# Designing a minibinder against prephenate dehydrogenase

Our target is prephenate dehydrogenase: MDVLVVGAGDMGQWFARALDAHAADPPDLAFLDTDSTVARTAGDTVGGRTVSPETTEHFDLVCVAVPMPVTVDAIETYAANADRAICDLAGIMADPVAAMAEHAPDCERVSFHPLFAPSNAPGNVPLVAEEPGPVTNQVRAALTAAGNDLFETTPAEHDAAMETVQARTHAAILAFGLAAESVPERFQTPISAGLLDLLETVTAGEPRVYADIQAAFDGAEDVATAAERLAEADDETFEELYRSARPGEPTDE

Our starting binder is: GFSETQRRNIRRILRNLRYYIADNEGGLFNEEQLEQLREYLEEVEFYADLMEGEDDDASEEEEEEFEEFKDRVRRFMLKHIMSAAGRR

Predicted complex (target, then binder):
């Protein structure tokens, strides 16, 4: 199986390793990156060759593993290199799914979103299988054999879920970090200590990854609006907001 | 008028350009590249206004000009963003 990996960073290498280890039809891997050093490193690390960003070669599978903001651009550019299947690994689904349908209508098309950094693999992988088939079924089987928990969703369900579980979650934790002052450990509560642990986890990551999520969603604006409502509330309104914030409760409709 | 695909691309490009211009921490783009992004931003803002305004019936010429613009932005962004993961 001839496989082109577009974007040879950590996520592309993770995908390639999963196929190399577990695909029933062993992959012949080609790595593409506009930074030739990154592509060469991926080929040396995982095992494979590099191809020019201007390649006209054809592959059974094209996997788009570029940063979220350029996923649609990469799909448009490299769909023509896919003979049988195209997939992406982006953290948003509506736009990539639409782009694959437009530019690769005759291919198998599946969008995956690993809900983890490669260093924390394996984990949960929502997917949208708009046009599944034998090639993408091998991909799904290989990712499952690597220990991931794959589950099907829709682009709308996925992107709506990411608004809360990523964008709003990250924004709330970072906003706490910006507002907090240093306090001696002996004054910490179980709640404040837990929140500091989450803050440490979020801020240990790559800032650009978090910025790209905030750019794709309205999470920071949503958290800011909620915080302002709490700050401006009188006692009666605050109690209503407090009750409405309870997880699993009906919203204030 | 713009197609649904074109409208989606206008919104996506507008959002991406605004974020990259505002958040150039770590020097992802040099000054010449930032100037190019600002020019692209002005151009996509024109298409966004045309799309969202009361005169939202883009001409065939404007639709073709947008597609040419989109191709320029696509090539620029792929060139400078695809590999940035290792530098971020």
């Amino acid at each position: 199986m001839d496989v082109l990996v577009v974007g040879a960073g950590d996520m592309g290498q993770w995908f390639a390793r999963a196929l190399d280890a577990h695909a029933a039809d062993p992959p012949d891997l080609a790595f593409l990156d506009t930074d030739s050093t990154v592509a060469r490193t991926a080929g040396d690390t995982v095992g494979g060759r590099t191809v020019s960003p201007e390649t006209t070669e054809h592959f059974d599978l094209v996997c788009v593993a570029v940063p979220m903001p350029v996923t649609v651009d990469a799909i448009e550019t490299y769909a023509a290199n896919a003979d049988r299947a195209i997939c992406d690994l982006a953290g948003i689904m509506a736009d990539p799914v639409a782009a694959m349908a437009e530019h690769a209508p005759d291919c198998e098309r599946v969008s995956f979103h690993p809900l983890f950094a490669p260093s924390n693999a394996p984990g949960n992988v929502p997917l949208v299988a708009e046009e599944p088939g034998p090639v993408t079924n091998q991909v799904r089987a290989a990712l499952t054999a690597a220990g991931n928990d794959l589950f099907e969703t829709t682009p709308a369900e996925h992107d709506a879920a990411m608004e809360t579980v990523q964008a709003r979650t990250h924004a709330a934790i970072l906003a706490f970090g910006l507002a907090a002052e240093s306090v001696p450990e002996r004054f910490q509560t179980p709640i404040s200590a837990g929140l500091l642990d989450l803050l440490e986890t979020v801020t240990a990551g790559e800032p650009r990854v978090y910025a790209d999520i905030q750019a794709a969603f309205d999470g920071a604006e949503d958290v800011a609006t909620a915080a302002e409502r709490l700050a401006e509330a009188d006692d009666e309104t605050f109690e209503e907001l407090y009750r409405s914030a309870r997880p699993g409760e009906p919203t204030d409709e | 008028g713009f197609s649904e695909t074109q409208r989606r691309n206008i919104r996506r490009i507008l959002r991406n350009l605004r974020y990259y211009i505002a958040d150039n921490e770590g020097g992802l783009f040099n000054e010449e590249q930032l100037e190019q992004l600002r020019e692209y931003l002005e151009e996509v803002e024109f298409y966004a206004d045309l799309m969202e305004g009361e005169d939202d019936d883009a001409s065939e010429e404007e639709e073709e000009e947008f597609e040419e613009f989109k191709d320029r932005v696509r090539r620029f962004m792929l060139k400078h963003i695809m590999s940035a993961a290792g530098r971020r």

The structures and binding effects here are all computed rather than measured, and they may be mistaken.

## Helices 1 and 3 around the target's D73

We begin with N16K/D23E/R74Q/L78T, and predicted affinity decreases sharply. On binder helix 1, N16 had hydrogen-bonded to the backbone of target P69. On helix 3, R74 had formed a salt bridge with target E76, while L78 lay against target V70 and A74. Losing charge and hydrophobic surface may both matter, but the variant cannot be placed reliably. The starting sequence remains our working design.

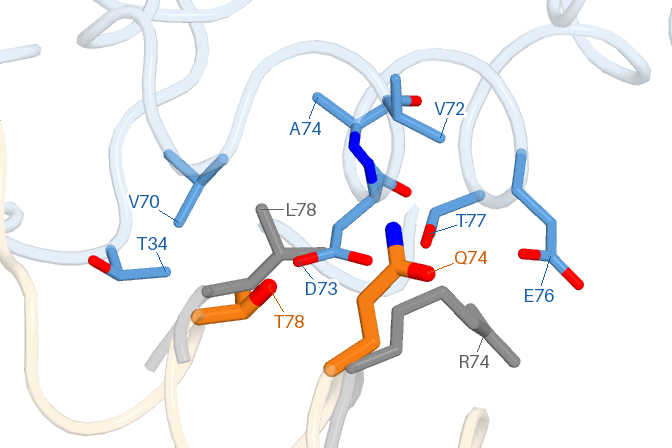
L78T and R74Q overlaid on the earlier pose near target V70, D73, E76 and T77, with old side chains gray, new ones orange and target residues blue. In every panel, a dashed line is a polar contact in that particular model; some don't hold up in repeat predictions, and the text doesn't count them.

Next, Y20N/R74H/M77F/R88N is expected to hurt badly. It removes the binder ring that rests on target P69 and again replaces the arginine paired with target E76. With no dependable pose, we can only suspect those losses.

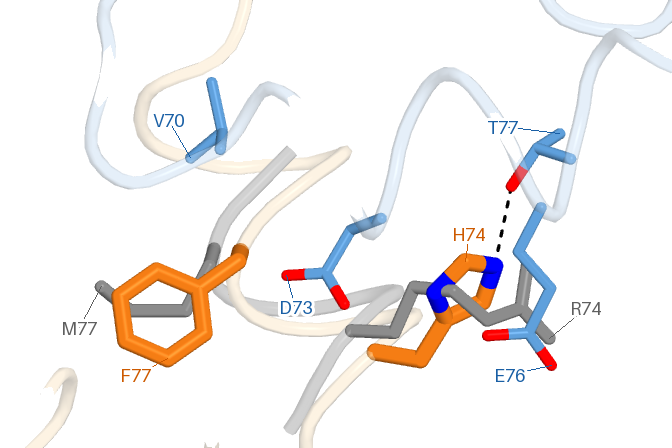
R74H and M77F beside target V70, D73, E76 and T77.

With R12S/Y20M/D23E, the binder is far less likely to bind, by the model, and its placement is uncertain. Binder R12, on helix 1, had touched target V72 and paired with target D73. Serine has neither the reach nor the charge for that job.

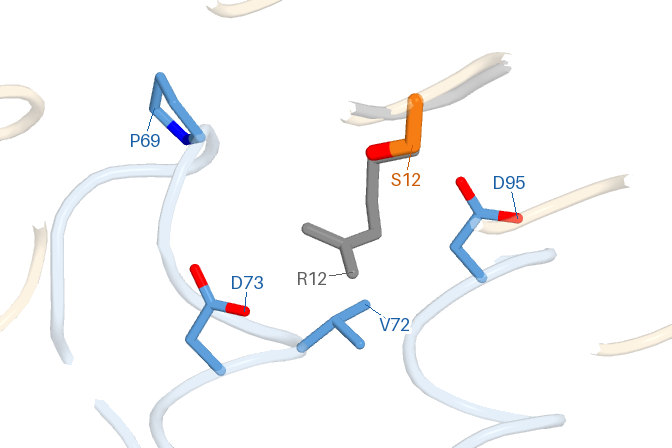
R12S overlaid on the earlier pose, near target V72, D73 and D95.

Now take D23S/K70E/S83I/R87H, which is predicted to bind much more weakly. No clear pose emerges, but three of these positions had only grazed the target. The other, binder K70, had a salt bridge to target E76, so reversing its charge is a plausible cause.

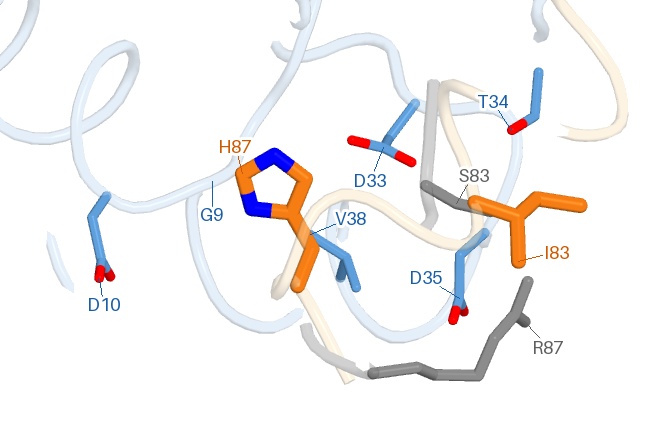
S83I and R87H near target D33, T34 and D35.

D23N/L78I/M82E/S83N also brings a large decrease in predicted affinity. Binder M82, on helix 3, had nestled against target L32, D33, T34 and V66. A glutamate would probably be uncomfortable among hydrophobic groups and an aspartate, though we have no trustworthy structure to check.

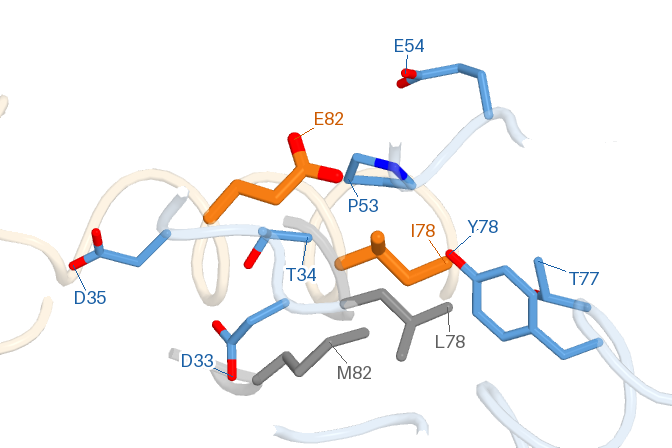
M82E and L78I overlaid on the earlier pose, near target D33, T34, T77 and Y78.

The next step, T5Y/N16T/Y19F/E64A, leaves predicted affinity about the same. The binder shifts: its Y5 meets target D95, and its F19 lies against target P207, R208 and A211. Binder R12 trades its salt bridge from target D73 to D95, while binder Y20 leaves target P69. Gains and losses seem to cancel, and we keep the working design.

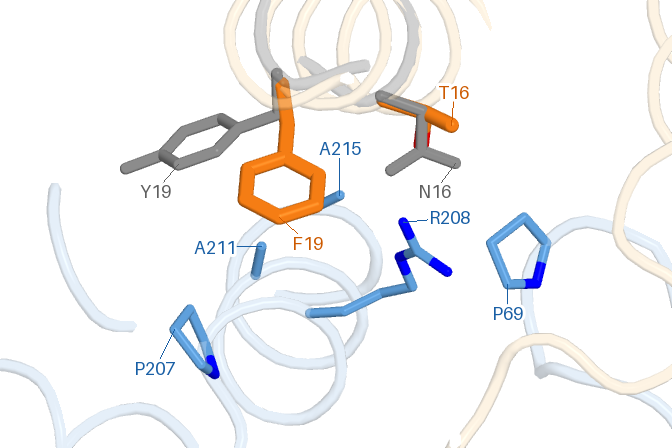
Y19F and N16T near target P69, P207, R208 and A211, with the old binder overlaid on the new pose.

R12F/M77K/M82Y is expected to hurt a great deal. Phenylalanine cannot keep the salt bridge to target D73, and a rigid tyrosine may not fit where the flexible methionine sat. Both are inferences, since the pose is unresolved.

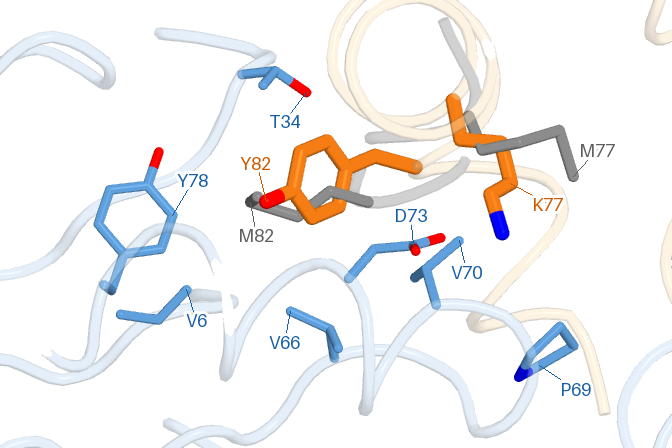
M82Y and M77K overlaid on the earlier pose, near target T34, V66, V70 and D73.

For R8Y/R12A/Y19M/K79R, the model makes binding much less likely and offers no firm placement. Helix 1 loses R12 again, along with the side chains that rested on target D95 and A98 (binder R8) and on target Q214 and A215 (binder Y19). We cannot separate their effects.

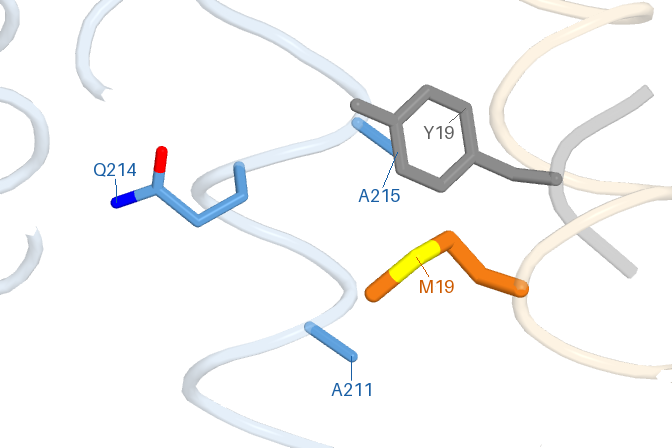
Y19M beside target A211, Q214 and A215.

## The binder's ends and the loop after helix 1

Y19F/D23N/N30D/R88Y is predicted to bind about as tightly as the working design. Binder F19 settles on target A211 and A215, the terminal Y88 leans on target R208, and binder R8 gains a salt bridge to target D95. These contacts bring no evident benefit, so nothing is carried forward.

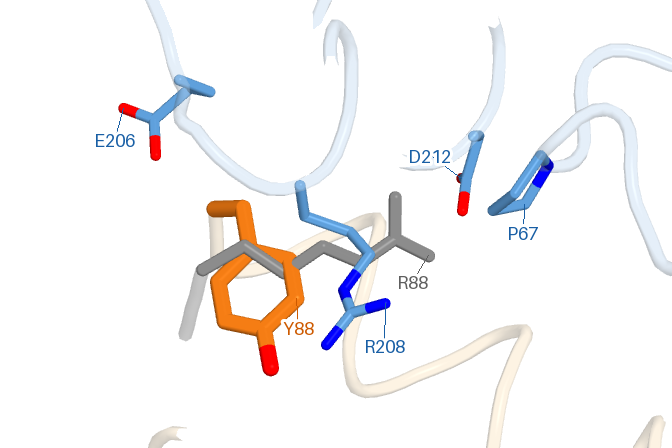
R88Y near target P67, E206, R208 and D212.

Now consider T5Y/Y19F/R88Y: predicted affinity increases greatly. Early in helix 1, T5 had hardly reached the target. The larger Y5 lies across target A98, A99, E102 and H103 and hydrogen-bonds to target E76. Binder F19 covers target A211 and A215, a suitably nonpolar surface. Binder Y88 contacts target P67 and V209 and hydrogen-bonds to target D212 and the D10 backbone.

Each mutation has already appeared in a neutral combination, so none earns the credit alone. All three enter the working design.

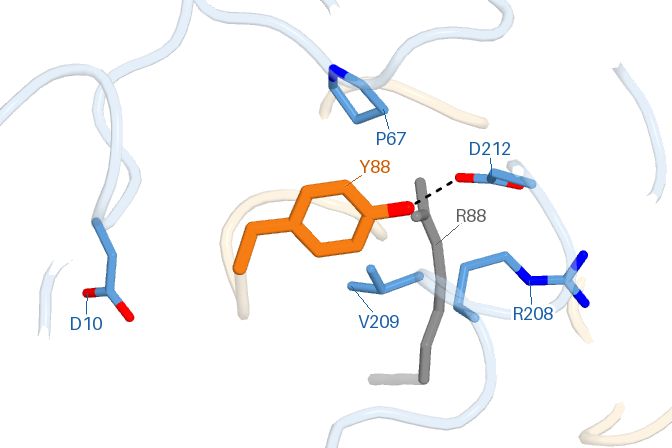
R88Y near target D10, P67, V209 and D212, with the old binder overlaid on the new pose.

From there, Y5K/F19Y/R74N/S83F is predicted to bind far more weakly. Lysine gives up the flat ring at binder position 5, and asparagine may be too short to reach target T77 as binder R74 did. The variant has no reliable pose to confirm either idea.

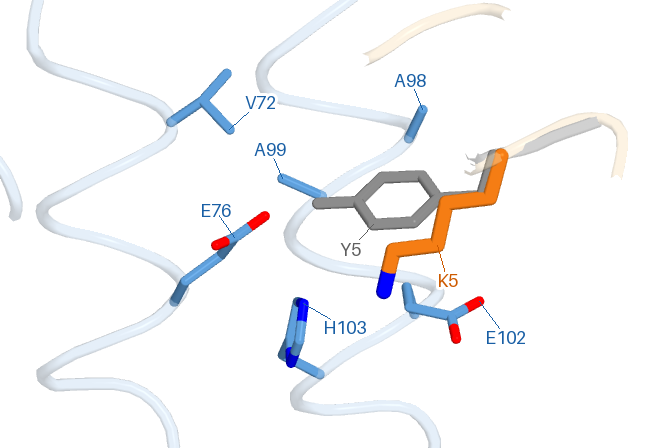
Y5K overlaid on the earlier pose, near target E76, A98, A99, E102 and H103.

E25P/L28I/I81L/A85G is expected to help. The binder loop, previously almost out of contact at these positions, now sets P25 against target A211 and I28 against target R208. On helix 3, L81 keeps target V70 and exchanges P67 for P69. Binder G85 makes no lasting contact, while nearby S83 gains a hydrogen bond to target D33. Added nonpolar packing may explain the gain, and all four mutations join the working design.

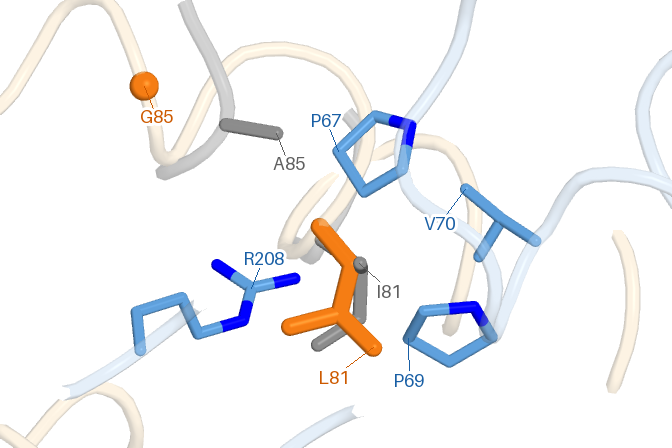
I81L and A85G near target P67, P69, V70 and R208.

## Helix 1 and the target's E102 and D218 patches

With Y5D/R8M/R12I, predicted affinity decreases. Binder D5 puts a negative charge near target E76 and E102. Binder M8 and I12 still touch the target, but the salt bridges to its D95 and D73 are gone, and binder R15 loses backbone hydrogen bonds too. This acidic surface seems to need charge matching as well as packing.

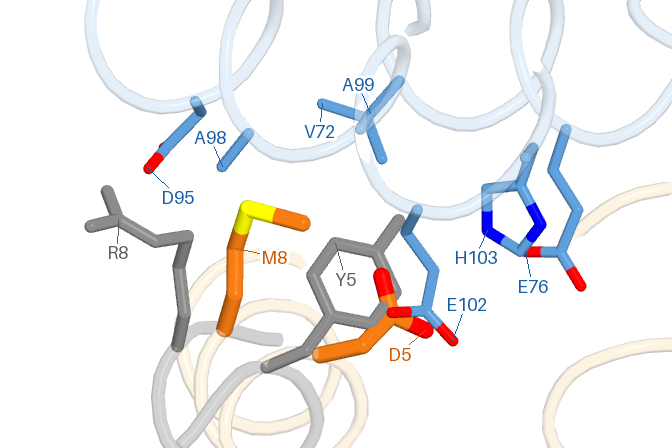
Y5D and R8M near target E76, D95, A99 and E102.

Y5F/L81F/Y88E is less likely to bind, by the model. Binder F5 keeps the ring contacts but has no hydroxyl for target E76, which now lies close to binder E67 and D71. Binder F81 adds contact with target R208. Position 88 has no stable partner either way, because Y88 has already lost its contacts in the working design. The changes around target E76 are a plausible cause.

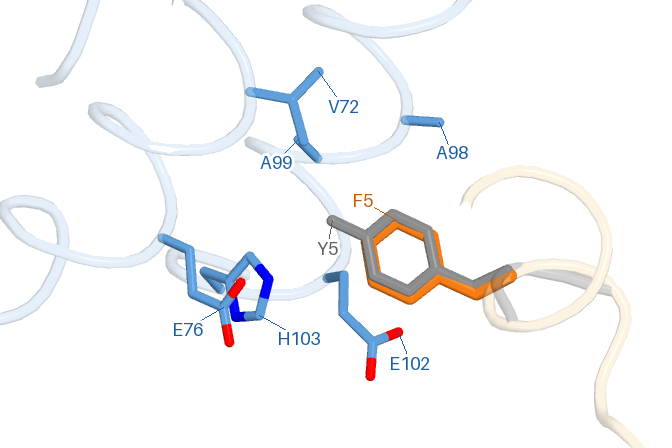
Y5F beside target E76, A98, A99, E102 and H103.

R8H/R15W/K79N is expected to hurt severely. In the working design, R15 hydrogen-bonds to the target backbone at A215, A216 and F217 and forms a salt bridge with target D218. Tryptophan merely rests on A215. Binder H8 also lets go of target D95 and A98, so either arginine could account for the loss.

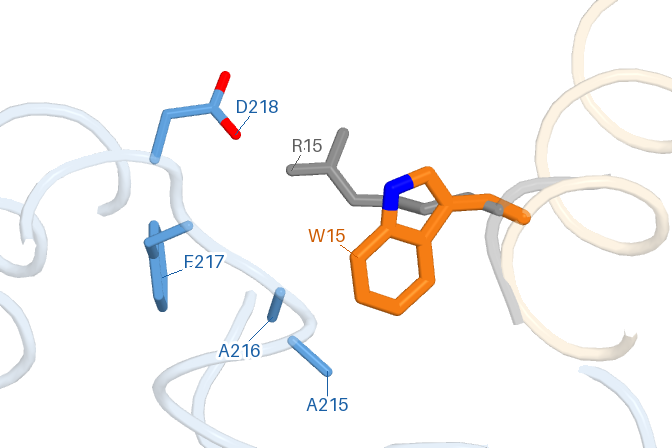
R15W beside target A215, A216, F217 and D218.

For N9F/R15M/A84G/Y88R, predicted affinity decreases steeply. Methionine lacks arginine's charge and hydrogen-bond donors, and binder M15 only brushes target A215. The other new side chains make little or no contact, while binder Y5 slips off target A98 and A99. Suspicion again falls on position 15, though no step isolates it.

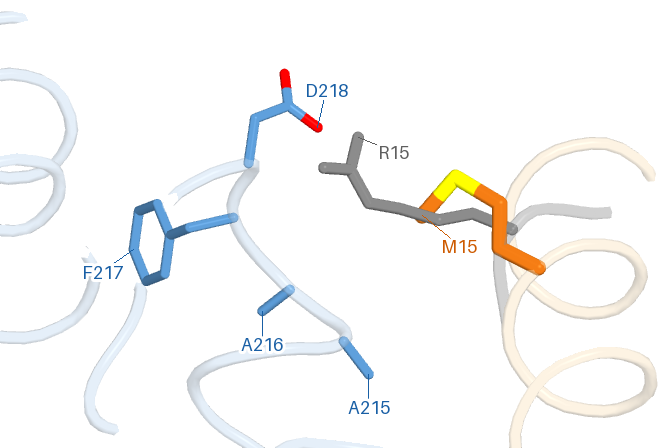
R15M beside target A215, A216, F217 and D218.

Y5F/Y20D/L81V is predicted to bind much more weakly. Binder F5 again forfeits the hydrogen bond to target E76, and the smaller V81 moves from target P69 to P67. Binder D20 gains a salt bridge to target R208 but gives up the tyrosine's packing on target P69 and hydrogen bond to target D212. Binder R15 also releases target F217. The new charge pair apparently cannot repay those losses.

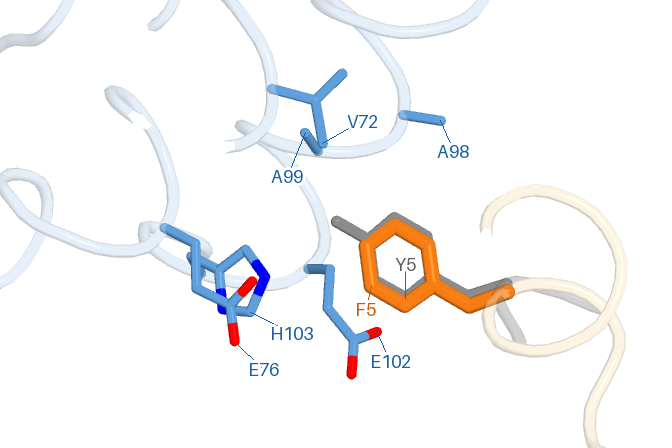
Y5F near target V72, E76, E102 and H103.

## The whole interface

The best design overall carries T5Y/Y19F/E25P/L28I/I81L/A85G/R88Y. Its interface is modelled with confidence, and it is predicted to bind far more tightly than the start.

Its sequence is: GFSEYQRRNIRRILRNLRFYIADNPGGIFNEEQLEQLREYLEEVEFYADLMEGEDDDASEEEEEEFEEFKDRVRRFMLKHLMSAGGRY

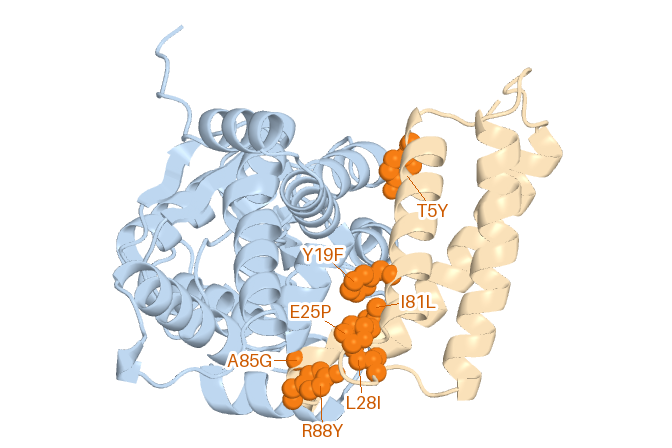
The final complex, with the target pale blue, the binder pale orange and the side chains that differ from the start as orange spheres.

So what does this target want? Since the mutations came in groups, we are inferring each position's preference. The predictions favor positive side chains facing its acids: binder R8, R12, R15 and K70 opposite target D95, D73, D218 and E76, respectively. They also favor hydrogen bonds from binder R15 and N16 to the target backbone, and from binder R74 and S83 to target T77 and D33.

Tyrosine appears to suit binder positions 5 and 20, where it can both pack and hydrogen-bond. Nonpolar side chains fill out the modelled interface: binder F19, P25 and I28 along the target's R208 to A215 stretch, L78 and L81 around target V70, and M82 against target L32 and V66. Binder Y88 is retained but has no stable contact.

The predictions argue against putting acids near target E76 and E102, replacing the interface arginines of helix 1 with neutral residues, trimming the tyrosines at binder positions 5 and 20, or placing a charge or a bulky ring at binder position 82.